Engineer: The target is an anti-sigma factor antagonist from Desulfovibrio, or possibly one domain of it: MGTLTITRQATALIVQLYGELTLQTAPDFRKDIESAVNDNQTEYLVLDLSKVSFIDSSGIGMLVALKTQMTNRSISVFLLNPSEQARTTLQLVQLTSFFHILTGEDAMLTILPE

The starting binder is a nanobody of 124 residues, numbered sequentially along its chain: QVQLQESGGGLVQAGGSLRLSCAASGRTDNIIYMGWFRQAPGKEREFVAAVFLIFAKLYYADSVKGRFTISRDNAKNTVFLQMNSLKPEDTAVYYCAGTEEDGDPSDPSSYEYWGKGTQVTVSS

Co-folded model of the target and the binder:
Amino acid sequence: MGTLTITRQATALIVQLYGELTLQTAPDFRKDIESAVNDNQTEYLVLDLSKVSFIDSSGIGMLVALKTQMTNRSISVFLLNPSEQARTTLQLVQLTSFFHILTGEDAMLTILPE
Amino acid sequence: QVQLQESGGGLVQAGGSLRLSCAASGRTDNIIYMGWFRQAPGKEREFVAAVFLIFAKLYYADSVKGRFTISRDNAKNTVFLQMNSLKPEDTAVYYCAGTEEDGDPSDPSSYEYWGKGTQVTVSS
Repeated sequence: MGTLTITRQATALIVQLYGELTLQTAPDFRKDIESAVNDNQTEYLVLDLSKVSFIDSSGIGMLVALKTQMTNRSISVFLLNPSEQARTTLQLVQLTSFFHILTGEDAMLTILPE
Repeated sequence: QVQLQESGGGLVQAGGSLRLSCAASGRTDNIIYMGWFRQAPGKEREFVAAVFLIFAKLYYADSVKGRFTISRDNAKNTVFLQMNSLKPEDTAVYYCAGTEEDGDPSDPSSYEYWGKGTQVTVSS
């Protein structure tokens, strides 16, 4: 079953997702992410997808719904290190520009405290 | 699509203080760095300070450390530069900059959006 790990830095909530993001797993991920956001004073939600092995159209739909919901709450959403499969899937459905994607060591890893 | 507007510049005596403001408007929710640069007559534009908004991490040029403080007002999409202990060599046009892209916050080529600038003049 998919799990997630939550870390907080300033007003950023960093959620690392594990496993697959699909029809069967997306509702639980969304519920857990929403609960974590509601329990904190969050301005930024960073979804670390580096451990997500597969994402399908249902998983992408969950990410769209979540970003829309967070935007209505003035919370900025970022996708961190999605796999090549995930990036290709986003391109196929023409949603790459809808998400703000951060990759590699550029800003996040160089800037993150230990 | 993003517009930056500086304010707060002016004339001040050496040892004095000024506070610059930079208001961001438009589609600002994807901005990840905001910063200040300055350009004195006859010199290259140089880095002053920046903030990585996601983690509130602050960066300063060596020449201003301890004298200048960058801060932000999240509710108003505004970044401030508090300038204390001003010296005549701080005289310059100060520019606000912002970007949605990862990069070196001290490098002006990393920034997509620029304000028109505000003049700071420090008299001796």

Which site are we looking at?

Analyst: A target surface formed mostly of strands and loops. The strands contribute residues such as Gln9, Ile14, Tyr44, Ser76, Phe78, His100 and Leu102, with Glu43, Ser74, Thr103, Gly104, Asp106 and Ile111 in nearby loops. Every structure and outcome here is computed, with no affinity measurements behind it. The starting binder has no reliable placement on the target, so its residues have no known partners.

Engineer: The first step is D29Y+L53D, in the binder's CDR1 and CDR2. What is your verdict: a help, a hindrance, or neither?

Analyst: A predicted hindrance. The binder's placement remains uncertain, and the two substitutions cannot be judged separately.

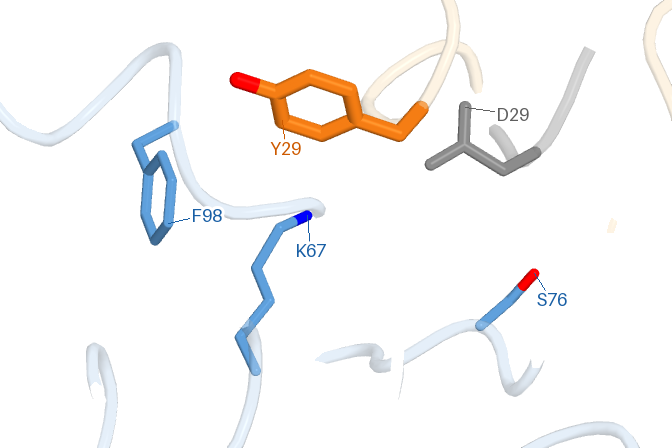
D29Y near target Lys67, Ser76 and Phe98, with the old side chain gray, the new one orange and target residues blue. These views use one predicted model apiece and draw its polar contacts as dashes; the text goes by what most predictions agree on, which may be fewer bonds.

Engineer: Suppose someone swaps in L53A alone. Would that be an upgrade?

Analyst: No, it is modelled as a wash, still without a settled pose. Most of the leucine side chain seems dispensable here, but the starting sequence stays the best design so far.

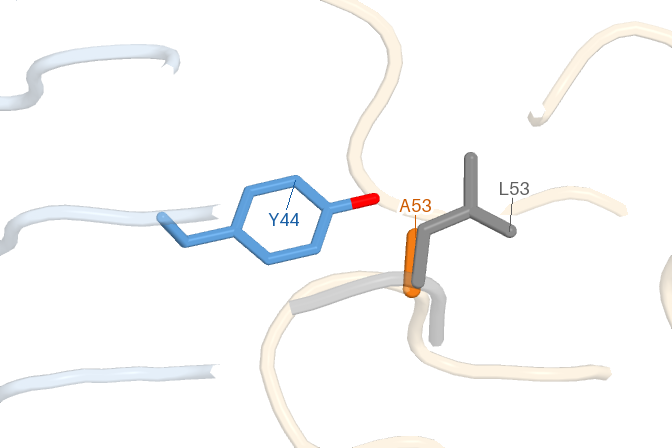
L53A beside target Tyr44.

Engineer: If L53Y goes in instead, is the complex more or less stable?

Analyst: Less stable, by prediction, and its geometry is still unresolved. Since alanine is tolerated, the position may accept losing bulk more readily than gaining a ring.

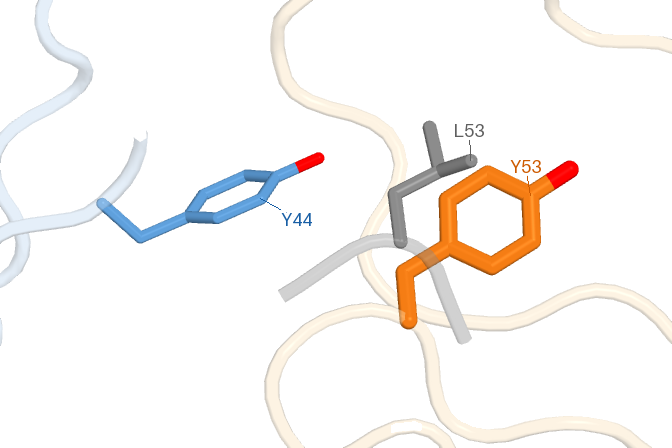
L53Y beside target Tyr44.

Engineer: Predict the effect of I54Y, at the next CDR2 position, on complex formation.

Analyst: It is predicted to be disfavoured. A branched aliphatic side chain becomes a larger aromatic one, but with no dependable pose, contacts cannot explain the loss.

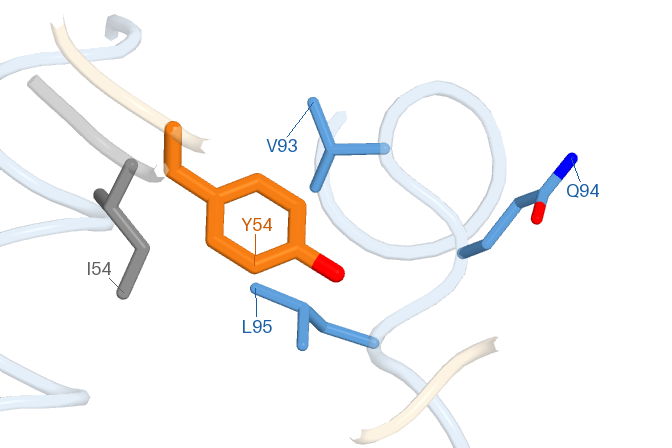
I54Y near target Val93, Gln94 and Leu95, with the old binder laid onto the new pose.

Engineer: Does Y59W, also in CDR2, compromise binding relative to the best design so far?

Analyst: Yes, in the predictions it does. Tryptophan enlarges the ring system and removes the hydroxyl. The binder remains unplaced, so either could matter.

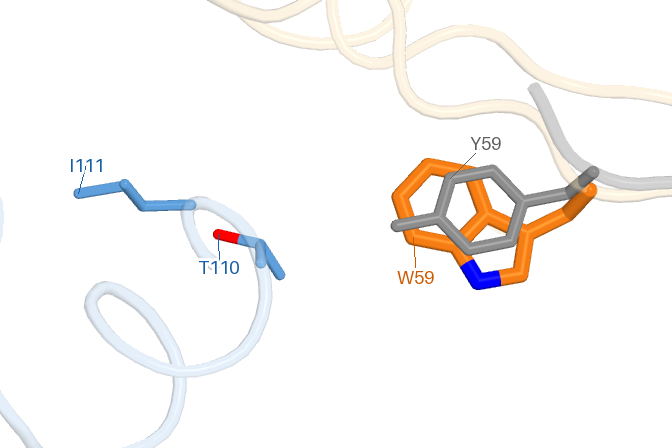
Y59W near target Thr110 and Ile111.

Engineer: How about F52L+K57L, both in CDR2: help, hindrance, or neither?

Analyst: A computed hindrance. The pair removes an aromatic ring and a positive charge without producing a trustworthy pose, and neither substitution can be singled out.

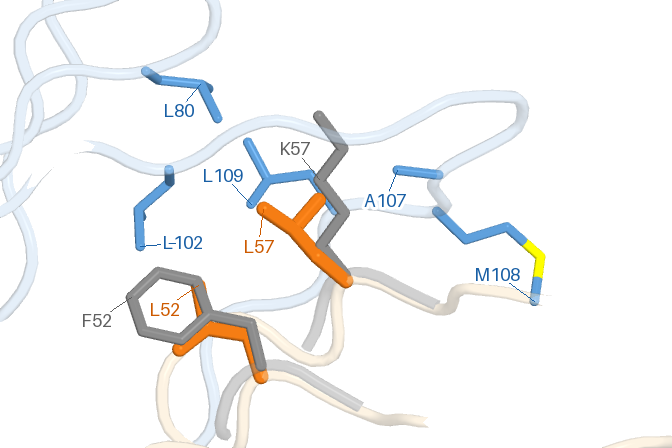
F52L+K57L near target Leu80, Leu102, Met108 and Leu109, with the old binder laid onto the new pose.

Engineer: Would I54T be an upgrade?

Analyst: No, a predicted downgrade, again with uncertain placement. Threonine keeps isoleucine's branching but is smaller and polar, so branching alone appears insufficient.

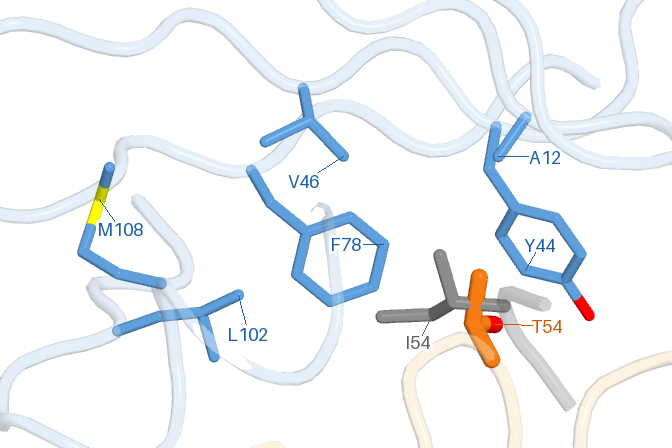
I54T near target Tyr44, Val46, Phe78 and Leu102.

Engineer: With I32W in CDR1, is the complex more or less stable?

Analyst: It is expected to be less stable. Tryptophan may be too bulky, though the pose is too doubtful to identify a clash.

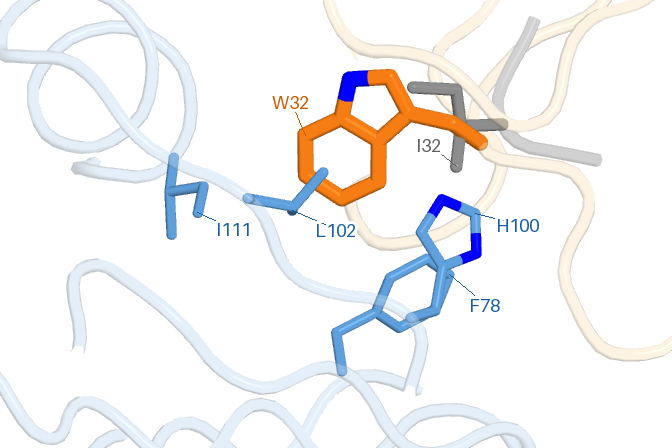
I32W near target Phe78, His100, Leu102 and Ile111.

Engineer: What does I54Q do to complex formation?

Analyst: The predictions disfavour it, and no clear pose emerges. Tyrosine, threonine and glutamine differ in shape, but all add a polar group and all trail isoleucine. That suggests position 54 prefers a nonpolar side chain.

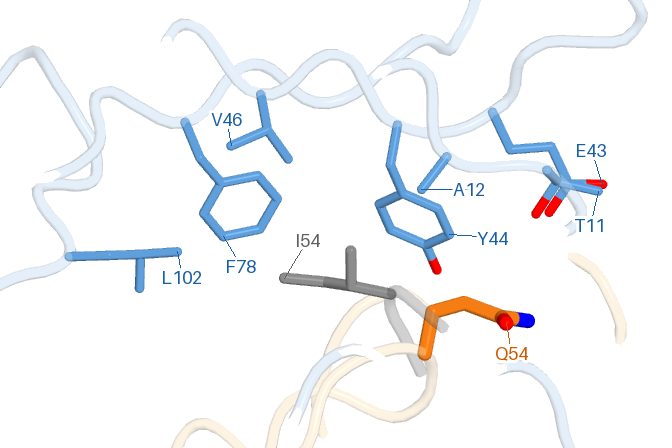
I54Q near target Glu43, Tyr44, Val46 and Phe78.

Engineer: Does D102E, in CDR3, compromise binding?

Analyst: No, it is a large predicted improvement, and the binder now has a well-defined pose. Its Glu102 rests against target Leu102 and hydrogen-bonds to target Thr103, as well as to the backbone of Thr103 and Gly104. The charge is unchanged, so reach is the likely reason: one extra methylene could bring the carboxylate to the loop's hydrogen-bond donors while adding a little nonpolar contact. This becomes the best design so far.

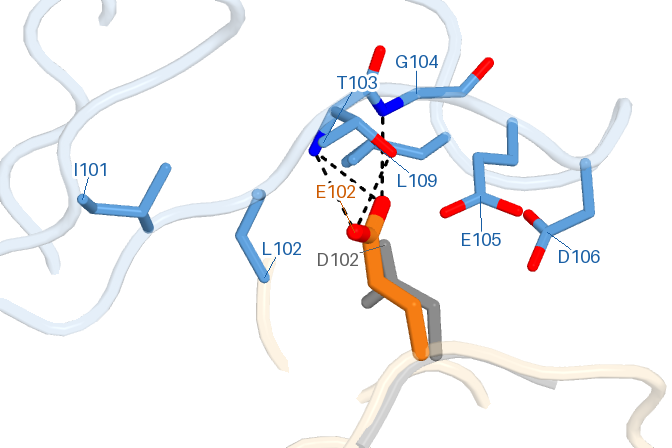
D102E beside target Leu102, Thr103, Gly104 and Asp106.

Engineer: On that background, take Y33R+L53W. Binder Tyr33 has no consistent partner, and Leu53 only grazes target Tyr44. Your verdict?

Analyst: A large predicted hindrance, and the defined pose is lost. Tryptophan may crowd position 53, as the tyrosine result would suggest, but the new charge at 33 could equally be responsible.

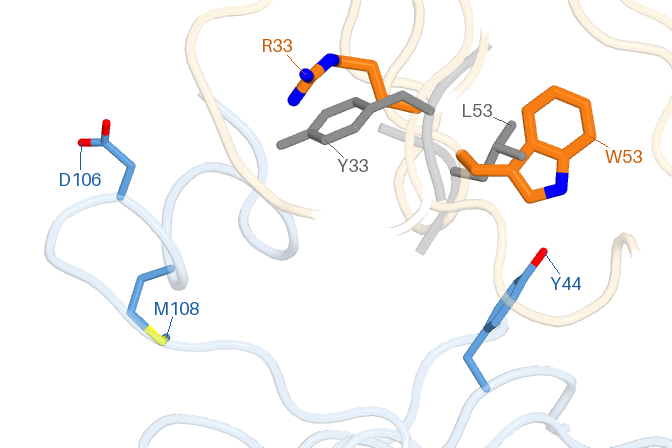
Y33R+L53W near target Tyr44, Asp106 and Met108.

Engineer: Binder Phe52 makes no lasting target contact. Suppose someone swaps in F52S. An upgrade?

Analyst: No, a large computed downgrade, with the binder's placement uncertain again. Direct contacts do not explain it. The ring may support the binder's own loops, which a small serine could not do.

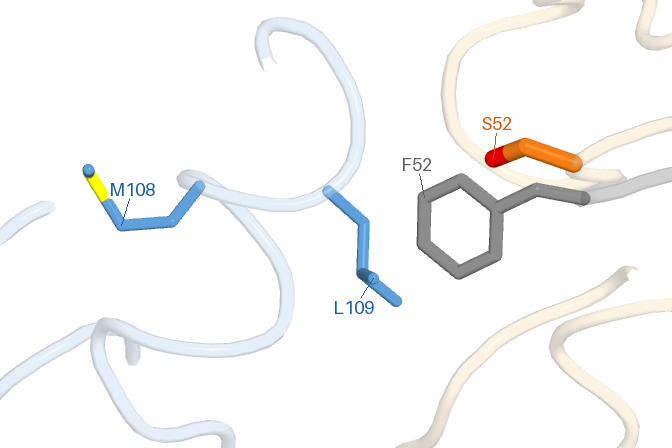
F52S near target Met108 and Leu109.

Engineer: Asn30, in the binder's CDR1, lies against target His100. Does N30D make the complex more or less stable?

Analyst: More stable, as modelled. Asp30 keeps that contact and adds a hydrogen bond to His100, while binder Tyr33 comes to touch target Asp106. Aspartate is about the size of asparagine, and its carboxylate is probably a stronger acceptor for the histidine. N30D joins D102E in the best design so far.

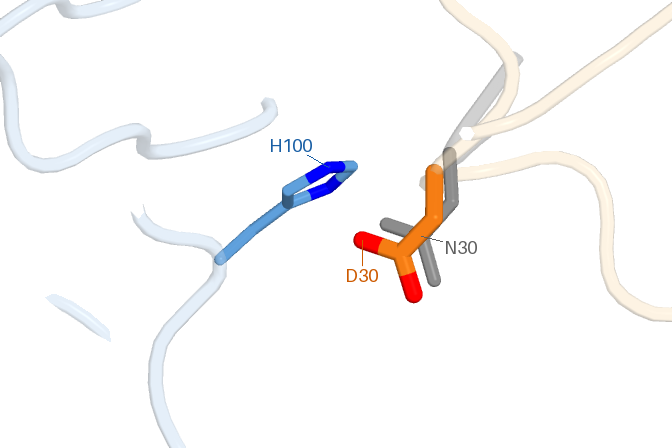
N30D beside target His100.

Engineer: Binder Ile54 sits against target Tyr44 and Phe78, and the backbone of binder Gly103 hydrogen-bonds to target Asp106. Predict the outcome of I54F+G103D.

Analyst: Complex formation is predicted to be strongly disfavoured, and the pose is no longer dependable. Phenylalanine may fit poorly against the two target rings. Aspartate could restrict the glycine's backbone or repel Asp106. Either could account for the loss.

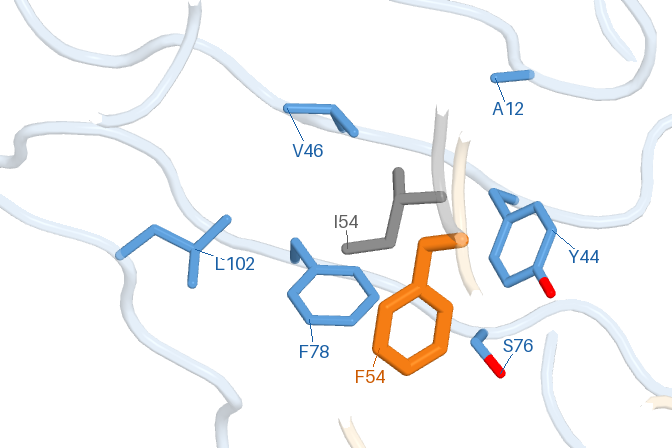
I54F near target Tyr44, Val46, Phe78 and Leu102.

Engineer: Binder Asp29 makes a backbone hydrogen bond to target Ser76. Binder Phe55 contacts target Gln9, Ala12, Ile14, Val46, Ala107 and Ile111. Does D29L+F55L compromise binding?

Analyst: No, it is a predicted improvement. Leu29 keeps the backbone bond and adds contact with target Ser74, while Leu55 retains only Gln9 and Ile111. The binder's framework Arg72 now lies against target Tyr44, and binder Tyr33 loses its packing and a hydrogen bond with target Asp106. Removing a charge at 29 or bulk at 55 may let the binder seat better, but neither substitution earns the credit alone. Both are carried forward.

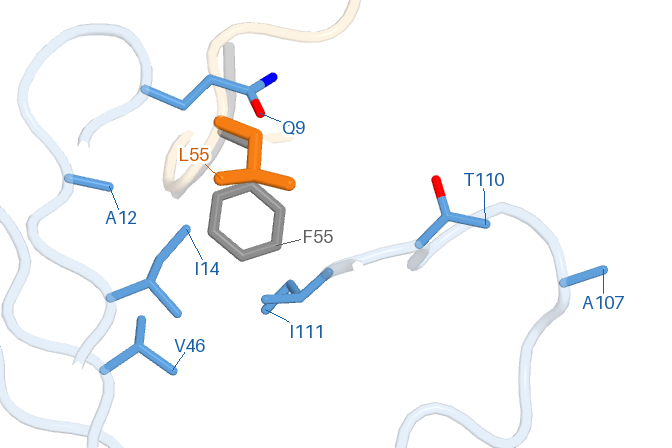
F55L near target Gln9, Ala12, Ile14, Val46 and Ile111.

Engineer: Ser106, in the binder's CDR3, has no regular target partner. Is S106T a help, a hindrance, or neither?

Analyst: Neither, really, in the predictions. Threonine finds no partner either, so its added methyl probably has nothing to offer the interface. Serine stays.

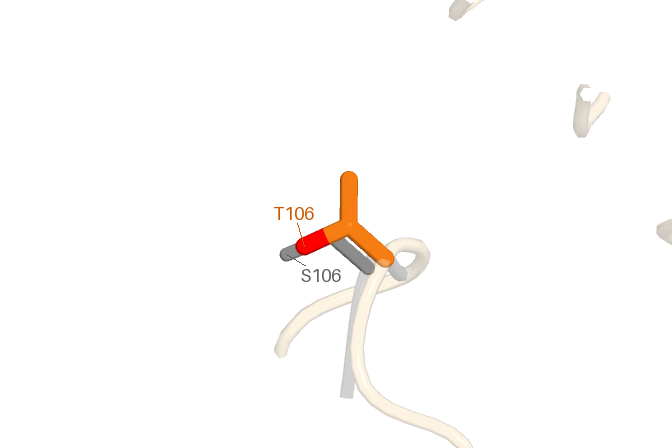
S106T, with no target residue close enough to be drawn.

Engineer: Binder Tyr33 is again without a stable contact. Would Y33F be an upgrade?

Analyst: No, the computed result is more of a wash. Phe33 touches target Met108, binder Leu55 reaches target Leu109, and binder Glu102 adds a hydrogen bond to the backbone of target Glu105. The hydroxyl seems dispensable, yet the extra contacts bring no clear gain, so tyrosine stays.

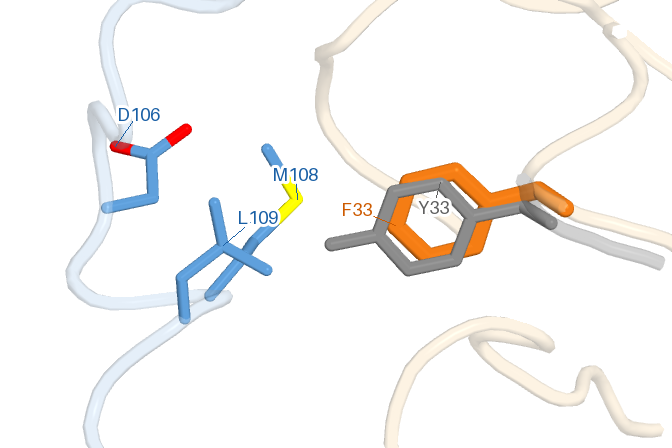
Y33F near target Asp106, Met108 and Leu109.

Engineer: Which design is best overall?

Analyst: The one carrying D29L+N30D+F55L+D102E, which has a confidently modelled interface and is predicted to bind far better than the start: QVQLQESGGGLVQAGGSLRLSCAASGRTLDIIYMGWFRQAPGKEREFVAAVFLILAKLYYADSVKGRFTISRDNAKNTVFLQMNSLKPEDTAVYYCAGTEEEGDPSDPSSYEYWGKGTQVTVSS

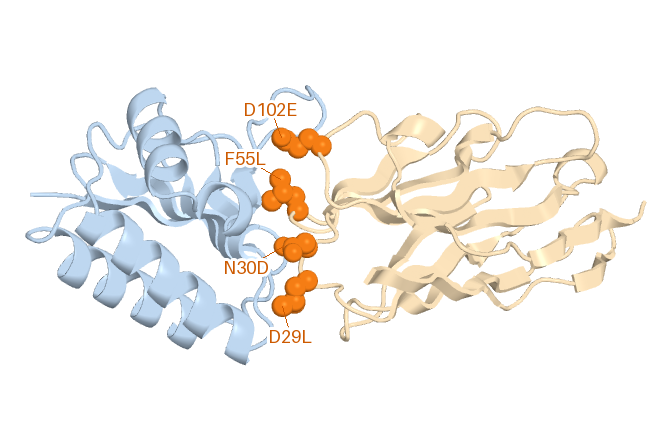
The whole final complex, with the target pale blue, the binder pale orange and side chains that differ from the start as orange spheres.

Engineer: So what does this target want from a binder?

Analyst: The predictions favour two well-placed acidic side chains. The main one is glutamate at binder position 102, long enough to lie along target Leu102 and Thr103 and hydrogen-bond to the Thr103–Gly104 loop. The other is aspartate at 30, paired with target His100, which also hydrogen-bonds to the backbone of binder Glu100.

Around these, they favour medium-sized aliphatic residues: Ile32 against target Phe78, Ile54 against Tyr44 and Phe78, and, supported only as a pair, Leu29 by Ser74 and Ser76 with Leu55 against Gln9 and Ile111. Framework Arg72 adds a salt bridge to target Glu43 and both packs and hydrogen-bonds with Tyr44, though its importance is untested.

They argue against polar replacements at 54, tyrosine at 53 and tryptophan at 32 or 59, although those results come from binders without a reliable pose. They also favour keeping Phe52, even though it makes no consistent target contact, and avoiding the pairs Y33R+L53W and I54F+G103D. On this surface, reach and fit appear to matter more than added bulk or a longer list of contacts.